Student: Which surface of the target does this nanobody cover? The target is a DUF3189 family protein from Alkaliphilus, possibly just one domain: MKIIYIFRNNDYAAILAAYIHLKINIPPNLEQAPLKKMKLYYMGVDEEQRQVYLLKYSMKKHILMNILHGVGNIFNEGIRIIELKRFDGFLNNVYARYTNQYKMKKYRKELEDYIHENNL

The starting nanobody, numbered sequentially like the target, is: QVKLQESGGGLVQPGESLTLSCAVSVRISPNAVLGWYRQAPGKQREMVASITYFGGTKYLDSVKGRFTVSRDNTKNTVKLQMNSLKPEDTAIYYCNAEMERGGGVYDYWGQGTQVTVSS

Computed backbone of the complex, before any changes:
Amino acid sequence: MKIIYIFRNNDYAAILAAYIHLKINIPPNLEQAPLKKMKLYYMGVDEEQRQVYLLKYSMKKHILMNILHGVGNIFNEGIRIIELKRFDGFLNNVYARYTNQYKMKKYRKELEDYIHENNL
Amino acid sequence: QVKLQESGGGLVQPGESLTLSCAVSVRISPNAVLGWYRQAPGKQREMVASITYFGGTKYLDSVKGRFTVSRDNTKNTVKLQMNSLKPEDTAIYYCNAEMERGGGVYDYWGQGTQVTVSS
Repeated sequence: MKIIYIFRNNDYAAILAAYIHLKINIPPNLEQAPLKKMKLYYMGVDEEQRQVYLLKYSMKKHILMNILHGVGNIFNEGIRIIELKRFDGFLNNVYARYTNQYKMKKYRKELEDYIHENNL
Repeated sequence: QVKLQESGGGLVQPGESLTLSCAVSVRISPNAVLGWYRQAPGKQREMVASITYFGGTKYLDSVKGRFTVSRDNTKNTVKLQMNSLKPEDTAIYYCNAEMERGGGVYDYWGQGTQVTVSS
């Protein structure tokens, strides 16, 4: 089974979501080049043997969902798509990078709760 | 073809430190998770530490706080700093690259390097 986190704007939140899901320690200074659009990034395998990916998309969401649903049906492969939703906002990305440790801790906790609510 | 070569193993006294290094023969892509596994005689191979392209780490509980994994994507190397070594850390240590390609995930292994902590 493959778990694909899809997002449009917030590379930081996407990487953080995968780290929370995979129980990976987050480095103190998480800065990197922007993720390339329309590229699958493999992040690892979780405890349930599900492969975790990030996908930064540049097309309309409903078009992407149709493509991914079609791929899953054609190959009869278990694909589960997780949207970042409110965590994908540009303001949240900028805010998280420049806020103090308390607001970063709250943001991480909210994202962790979101991931757990999706049985991840 | 991907090749991994470990170095830095040896015989040490309890409480001493070692640094293991692994050279990867190809440029490491963002789709690679690098790590260290170990296998003691009569035991199954176990993950010791892993590190993502973006610097996220994971550790075996028994080595947390003593071992530190790091990677240099420019030099295509991954290192394991092992401090406060114990006899229980005696094992063959393997470098691992977990690489995604074409929707599949493939593991590449080094030959291993022996670490022996005398009792």

Tutor: It covers a tyrosine-rich patch. CDR2 meets the target's helical Ile15, Tyr19 and Leu22 and the loop around Asn25. CDR1 and CDR3 lie against strands carrying the target's Lys2, Tyr41, Tyr42, Gln51 and Tyr53. All structures and binding effects here are computed, not measured. Each mutant is built on the current lead, initially the starting nanobody, and compared with it.

Student: What happens with threonine 52 to valine, phenylalanine 54 to lysine and glutamate 100 to phenylalanine?

Tutor: Predicted binding is greatly reduced. The mutant cannot be placed reliably, so explanations are inferences from the lead. Valine lacks the hydroxyl with which Thr52 hydrogen-bonds to target Tyr19, and lysine brings charge to where Phe54 nestles against the target's greasy Ile15, Leu35 and Met43.

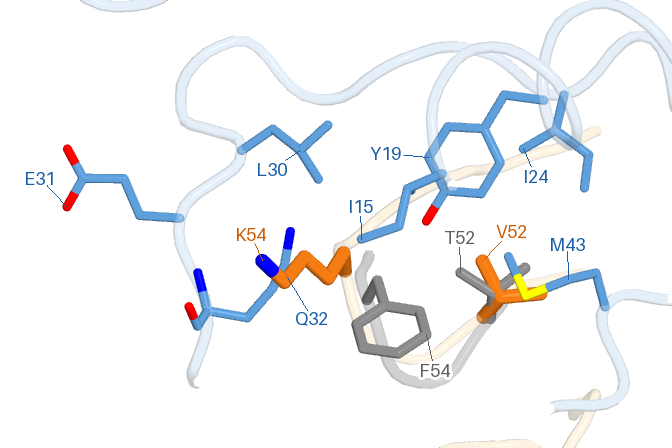
Phenylalanine 54 to lysine and threonine 52 to valine, overlaid on the lead's pose near target Ile15 and Tyr19, with old side chains gray, new ones orange and target residues blue. Throughout, dashed lines are the polar contacts of just the one model drawn; the text counts only contacts that most of the models share.

Student: And glycine 55 to serine, glycine 56 to glutamine and valine 105 to isoleucine?

Tutor: This is a far poorer predicted binder, with no dependable pose. In the lead, Gly56's backbone hydrogen-bonds to target Tyr19. Glycine permits bends that other residues resist, so the swaps may distort CDR2.

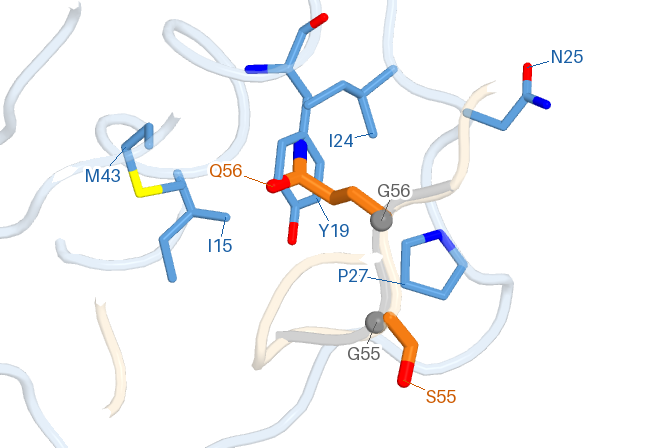
Glycine 56 to glutamine and glycine 55 to serine, overlaid on the lead's pose near target Tyr19 and Asn25.

Student: How about glycine 56 to arginine, threonine 57 to glutamine, glutamate 98 to valine and glycine 103 to leucine?

Tutor: It is expected to be a much weaker binder. Its placement is uncertain, but all four original residues hydrogen-bond to the target: Gly56 to Tyr19, Thr57 to Asn25, Glu98 to Tyr42 and Gly103 to Lys2. Any of these bonds could suffer.

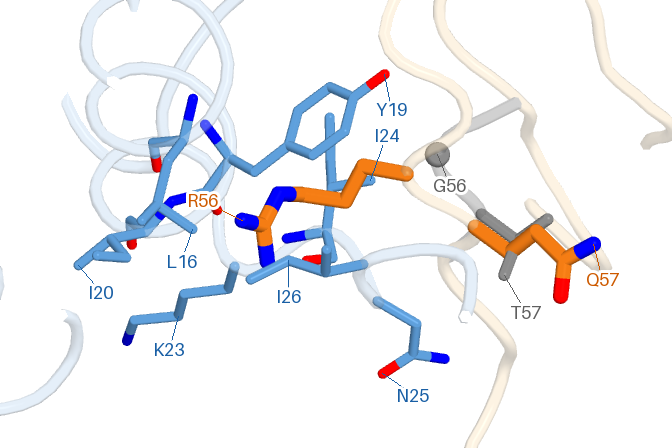
Glycine 56 to arginine and threonine 57 to glutamine, overlaid on the lead's pose near target Tyr19 and Asn25.

Student: What of proline 30 to lysine, phenylalanine 54 to methionine, glycine 55 to glutamate and glycine 56 to alanine?

Tutor: Together they are expected to reduce affinity sharply. No trustworthy complex emerges. Pro30 originally rests against target Tyr41, and lysine there might be repelled by target Lys39. Methionine stays hydrophobic but lacks Phe54's flat ring.

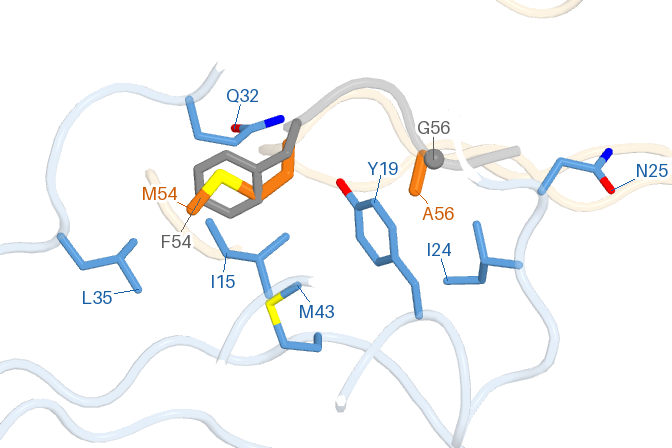
Phenylalanine 54 to methionine and glycine 56 to alanine, near target Ile15, Tyr19 and Leu35.

Student: And proline 30 to alanine, asparagine 31 to tyrosine and glutamate 98 to proline?

Tutor: Predicted binding is heavily reduced, and the pose is unresolved. The lead holds target Tyr42 with hydrogen bonds from Asn31 to its backbone and from Glu98. A bulky ring and a proline probably cannot reproduce that grip.

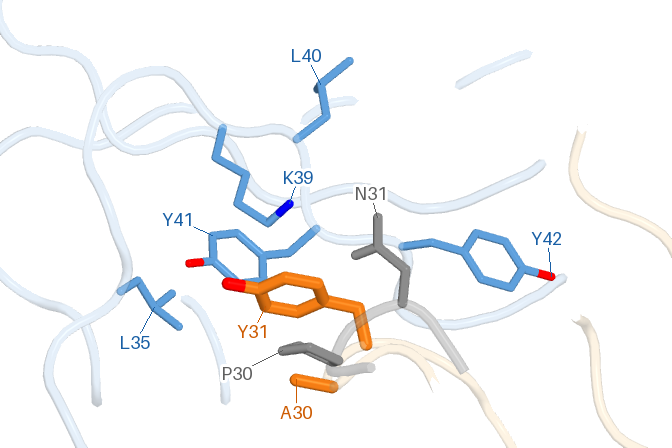
Asparagine 31 to tyrosine and proline 30 to alanine, overlaid on the lead's pose near target Tyr41 and Tyr42.

Student: What about glycine 55 to serine, threonine 57 to leucine and tyrosine 59 to threonine?

Tutor: The result is a much poorer predicted binder, lacking a credible pose. Thr57 pairs backbone to backbone with target Asn25, which Gly55 and Tyr59 only graze. Leucine could make that bond too, so these contacts don't explain the loss.

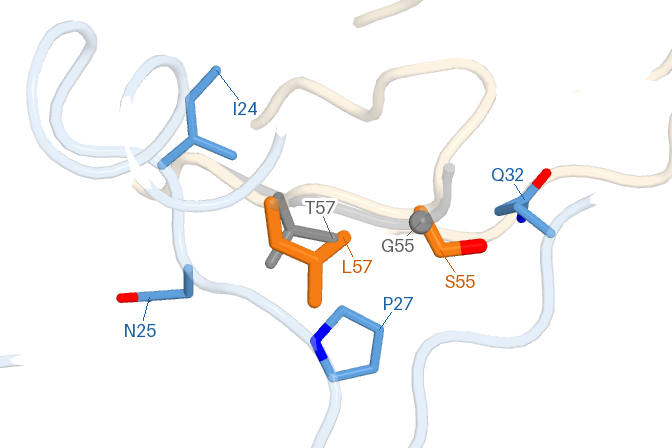
Threonine 57 to leucine and glycine 55 to serine, near target Ile24 and Asn25.

Student: Next, threonine 52 to isoleucine, phenylalanine 54 to tyrosine, glycine 56 to serine and tyrosine 59 to phenylalanine?

Tutor: This mutant is expected to be a far weaker binder. Its position is unclear. Isoleucine cannot make Thr52's hydrogen bond to target Tyr19, and tyrosine adds a hydroxyl that may find no partner in Phe54's mostly hydrophobic site.

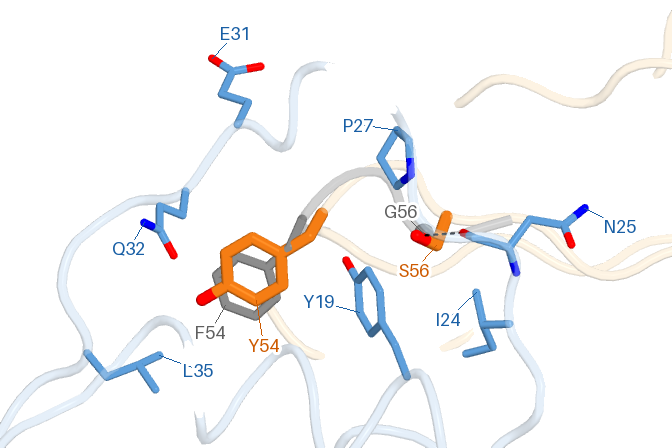
Phenylalanine 54 to tyrosine and glycine 56 to serine, near target Tyr19 and Leu35.

Student: And asparagine 31 to serine, valine 33 to proline and glycine 103 to aspartate?

Tutor: Predicted binding is greatly reduced, with no convincing placement. Val33 only brushes target Tyr42 and Met43, but proline could bend the binder's backbone there. Aspartate might likewise disturb Gly103's backbone bond to target Lys2.

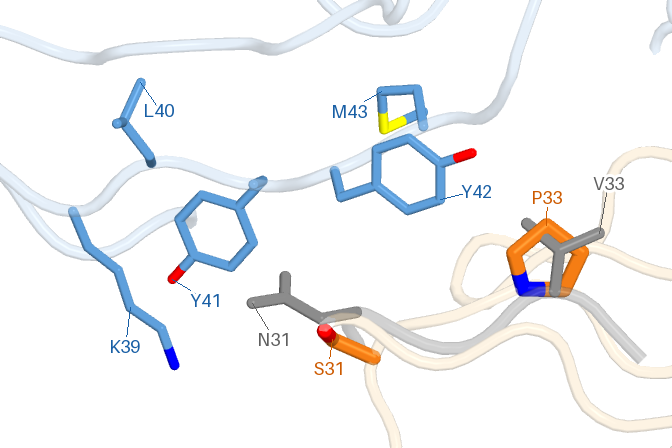
Asparagine 31 to serine and valine 33 to proline, near target Tyr42 and Met43.

Student: What follows from proline 30 to serine, glycine 56 to tyrosine and threonine 57 to asparagine?

Tutor: They are expected to reduce affinity severely. The modelled arrangement is unreliable, though a large ring replacing Gly56 could crowd target Tyr19 and unsettle Thr57's neighbouring bond to target Asn25.

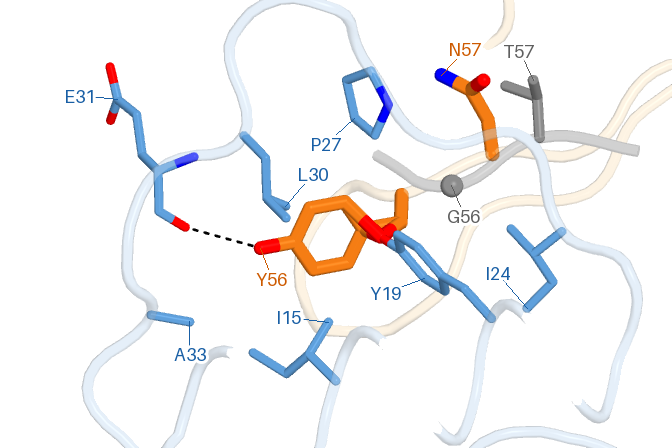
Glycine 56 to tyrosine and threonine 57 to asparagine, near target Tyr19 and Ile24.

Student: How about glycine 55 to asparagine, lysine 58 to methionine and tyrosine 59 to leucine?

Tutor: That is a poorer predicted binder, also without a firm pose. Lys58 hydrogen-bonds to the backbone of target Leu22. Methionine has similar reach but no amino group to donate that bond, which may contribute.

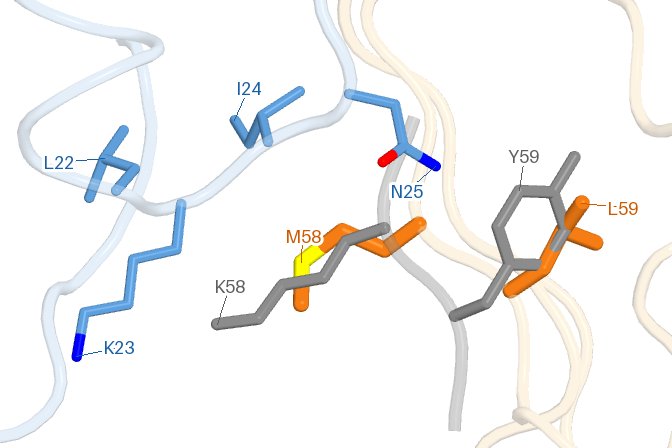
Lysine 58 to methionine and tyrosine 59 to leucine, near target Leu22 and Asn25.

Student: And asparagine 31 to serine, alanine 32 to serine, valine 33 to isoleucine and aspartate 107 to glutamine?

Tutor: Predicted binding is improved, and this becomes the current lead. Ser31 keeps the bond to target Tyr42's backbone, so serine is probably not the sole cause of the earlier loss. Ile33 now also skims target Gly44, while positions 32 and 107 make no lasting contact. Elsewhere, Glu100 gains a hydrogen bond to target Tyr53, Thr52 reaches target Ile24, and Phe54 trades target Gln32 for Ala33. The loops may seat better, though no swap can be credited individually.

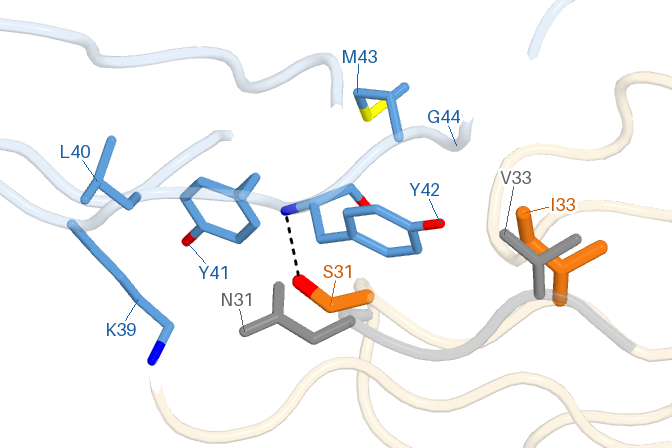
Asparagine 31 to serine and valine 33 to isoleucine, near target Tyr42, Met43 and Gly44.

Student: What about isoleucine 28 to leucine, proline 30 to glutamate and glycine 104 to arginine?

Tutor: These swaps are expected to enhance affinity, and all carry forward into the current lead. Glu30 leans on target Tyr41 as proline does, and positions 28 and 104 still have no persistent partner. The contacts don't explain the gain; attraction between Glu30 and target Lys39 is only a possibility.

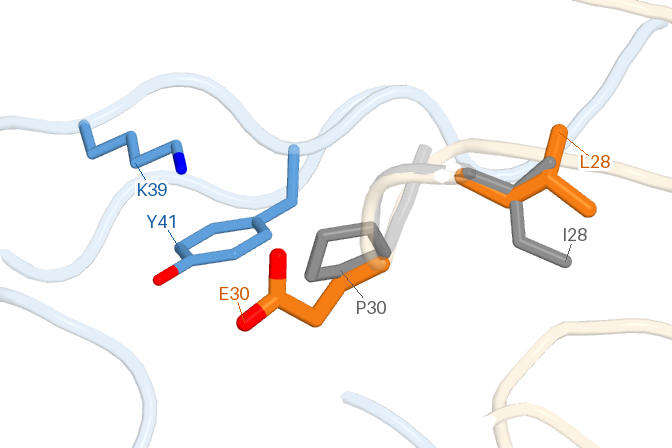
Proline 30 to glutamate and isoleucine 28 to leucine, near target Lys39 and Tyr41.

Student: And glutamate 100 to lysine, glycine 103 to valine and valine 105 to alanine?

Tutor: This is expected to be a much weaker binder. Lys100 retains the contacts with target Tyr42 and Tyr53 but puts positive charge beside target Lys2. Val103 loses the backbone bond to that lysine, and the smaller Ala105 leaves target Gln51 and hardly reaches Tyr42. Repulsion and looser packing probably combine.

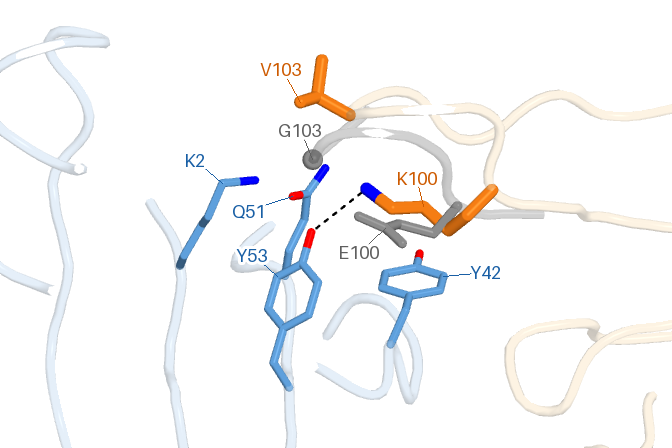
Glutamate 100 to lysine and glycine 103 to valine, near target Lys2, Tyr42 and Tyr53.

Student: What of isoleucine 33 to alanine, threonine 52 to alanine and glutamate 98 to threonine?

Tutor: Predicted binding is reduced. Ala52 still touches target Tyr19 but loses the hydrogen bond and the contact with target Ile24. Ala33 and Thr98 fall out of contact, and even the unchanged Ser31 releases target Tyr42. Shorter side chains seem to leave both tyrosines poorly held.

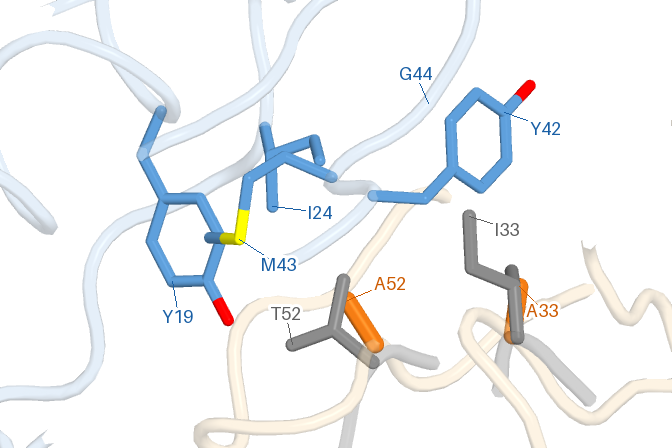
Threonine 52 to alanine and isoleucine 33 to alanine, near target Tyr19 and Tyr42.

Student: How about glycine 55 to asparagine, threonine 57 to proline and valine 105 to threonine?

Tutor: It is a poorer predicted binder. Pro57 keeps the backbone pairing with target Asn25 but drops a further bond to it, plausibly because proline has no amide hydrogen. Asn55 stays peripheral, and Thr105 loses target Gln51. Phe54's backbone gains a bond to target Tyr19, but Thr52 no longer packs against that ring, nor Lys58 against target Ile24.

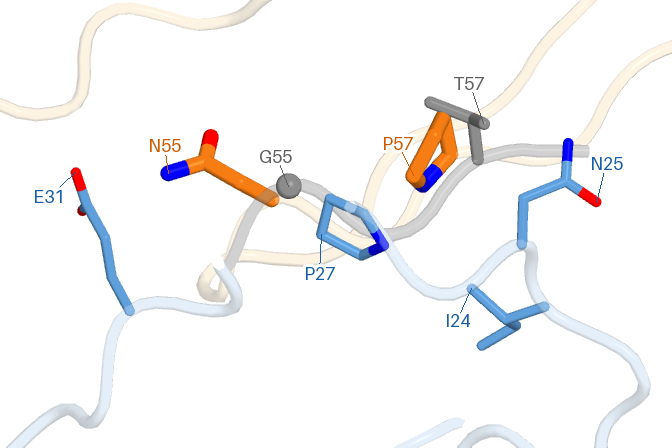
Threonine 57 to proline and glycine 55 to asparagine, near target Ile24 and Asn25.

Student: And glycine 56 to lysine, threonine 57 to tyrosine and glycine 103 to threonine?

Tutor: They are expected to reduce affinity greatly, and no pose is dependable. In this lead Gly56 only skirts target Tyr19 and Asn25, so its value may lie in loop shape. The backbone bonds from Thr57 to target Asn25 and Gly103 to target Lys2 are also at risk.

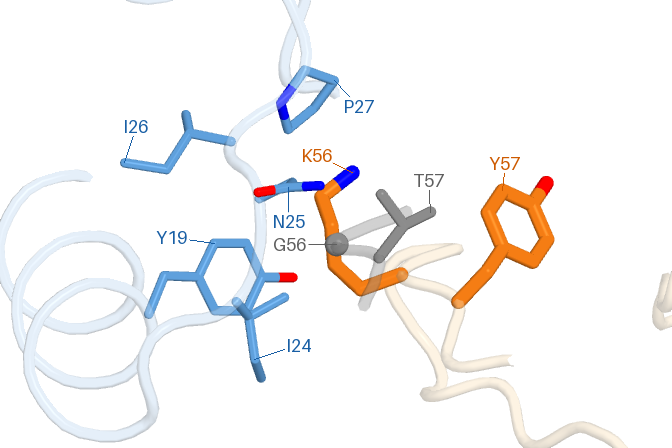
Glycine 56 to lysine and threonine 57 to tyrosine, near target Tyr19 and Asn25.

Student: What about phenylalanine 54 to tryptophan, glycine 55 to threonine, glutamate 98 to isoleucine and glycine 103 to aspartate?

Tutor: This is a far poorer predicted binder, with uncertain placement. Tryptophan may be too large for Phe54's spot against target Ile15 and Leu35, and isoleucine cannot replace Glu98's hydrogen bond to target Tyr42.

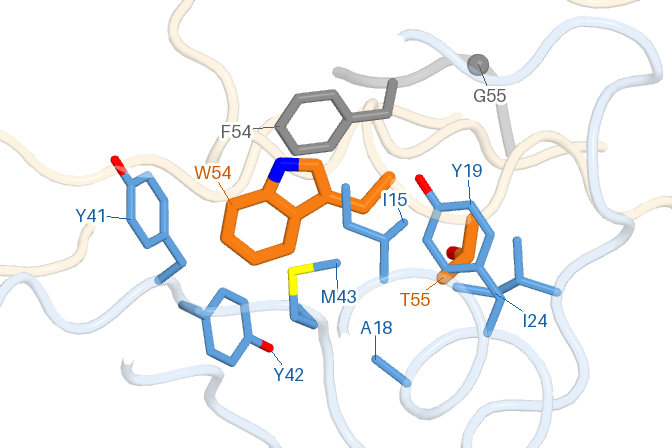
Phenylalanine 54 to tryptophan and glycine 55 to threonine, overlaid on the lead's pose near target Ile15 and Tyr19.

Student: And threonine 52 to aspartate, glycine 56 to proline, threonine 57 to asparagine and tyrosine 59 to glutamine?

Tutor: It is expected to be a weaker binder. Asp52 preserves the bond to target Tyr19 but loses target Ile24. Asn57 lies against those two instead of bonding to target Asn25, Pro56 and Gln59 lose touch, and Lys58 releases target Leu22. CDR2 appears to shift, and closer packing of Ile33 against target Tyr42 does not compensate.

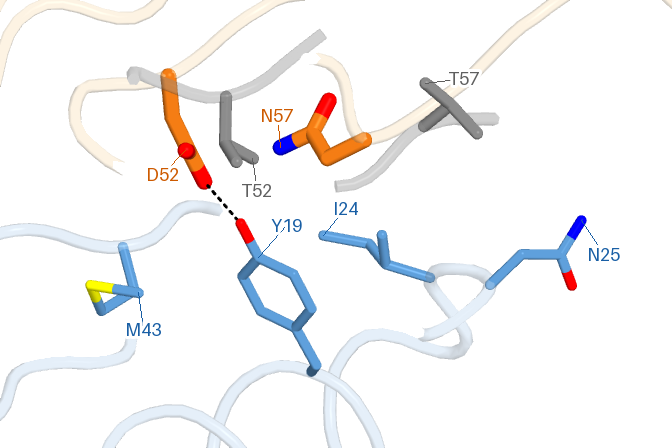
Threonine 57 to asparagine and threonine 52 to aspartate, near target Tyr19, Ile24 and Asn25.

Student: Which design comes out best overall?

Tutor: The current lead, carrying Leu28, Glu30, Ser31, Ser32, Ile33, Arg104 and Gln107. It has a confidently modelled interface and is expected to be a much stronger binder than the start: QVKLQESGGGLVQPGESLTLSCAVSVRLSESSILGWYRQAPGKQREMVASITYFGGTKYLDSVKGRFTVSRDNTKNTVKLQMNSLKPEDTAIYYCNAEMERGGRVYQYWGQGTQVTVSS

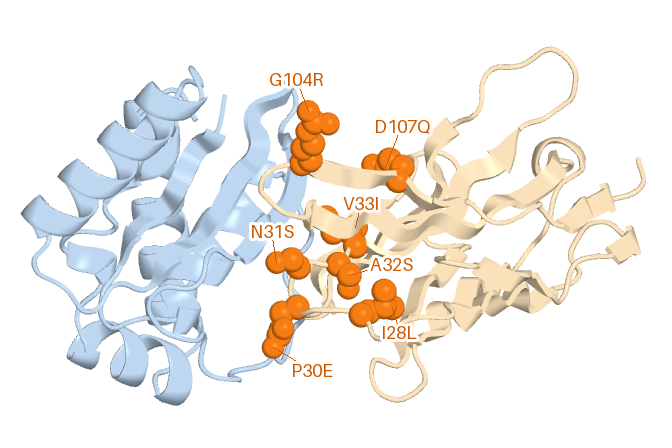
The final complex, with the target pale blue, the binder pale orange and side chains differing from the start as orange spheres.

Student: So what does this target want from a binder?

Tutor: The predictions favor a grip around its tyrosines, though grouped swaps make each preference an inference. In CDR2, they favor a small hydrogen-bonding Thr52 for target Tyr19, an aromatic Phe54 against target Ile15 and Leu35, and glycines at 55 and 56. Thr57 supplies backbone bonds to target Asn25, and Lys58 a donor for target Leu22's backbone.

Along the target's strands, they favor Glu30 against Tyr41, a small polar Ser31 and a longer Glu98 bonding to Tyr42, and Glu100 bonding to Tyr53. Flexible Gly103 suits target Lys2, and hydrophobic Val105 covers target Tyr42 and Gln51.

The predicted gains come with changes in CDR1 and at non-contacting CDR3 positions. The predictions argue against remodelling CDR2, replacing Gly103, shortening the side chains that reach the tyrosines, or putting positive charge beside target Lys2.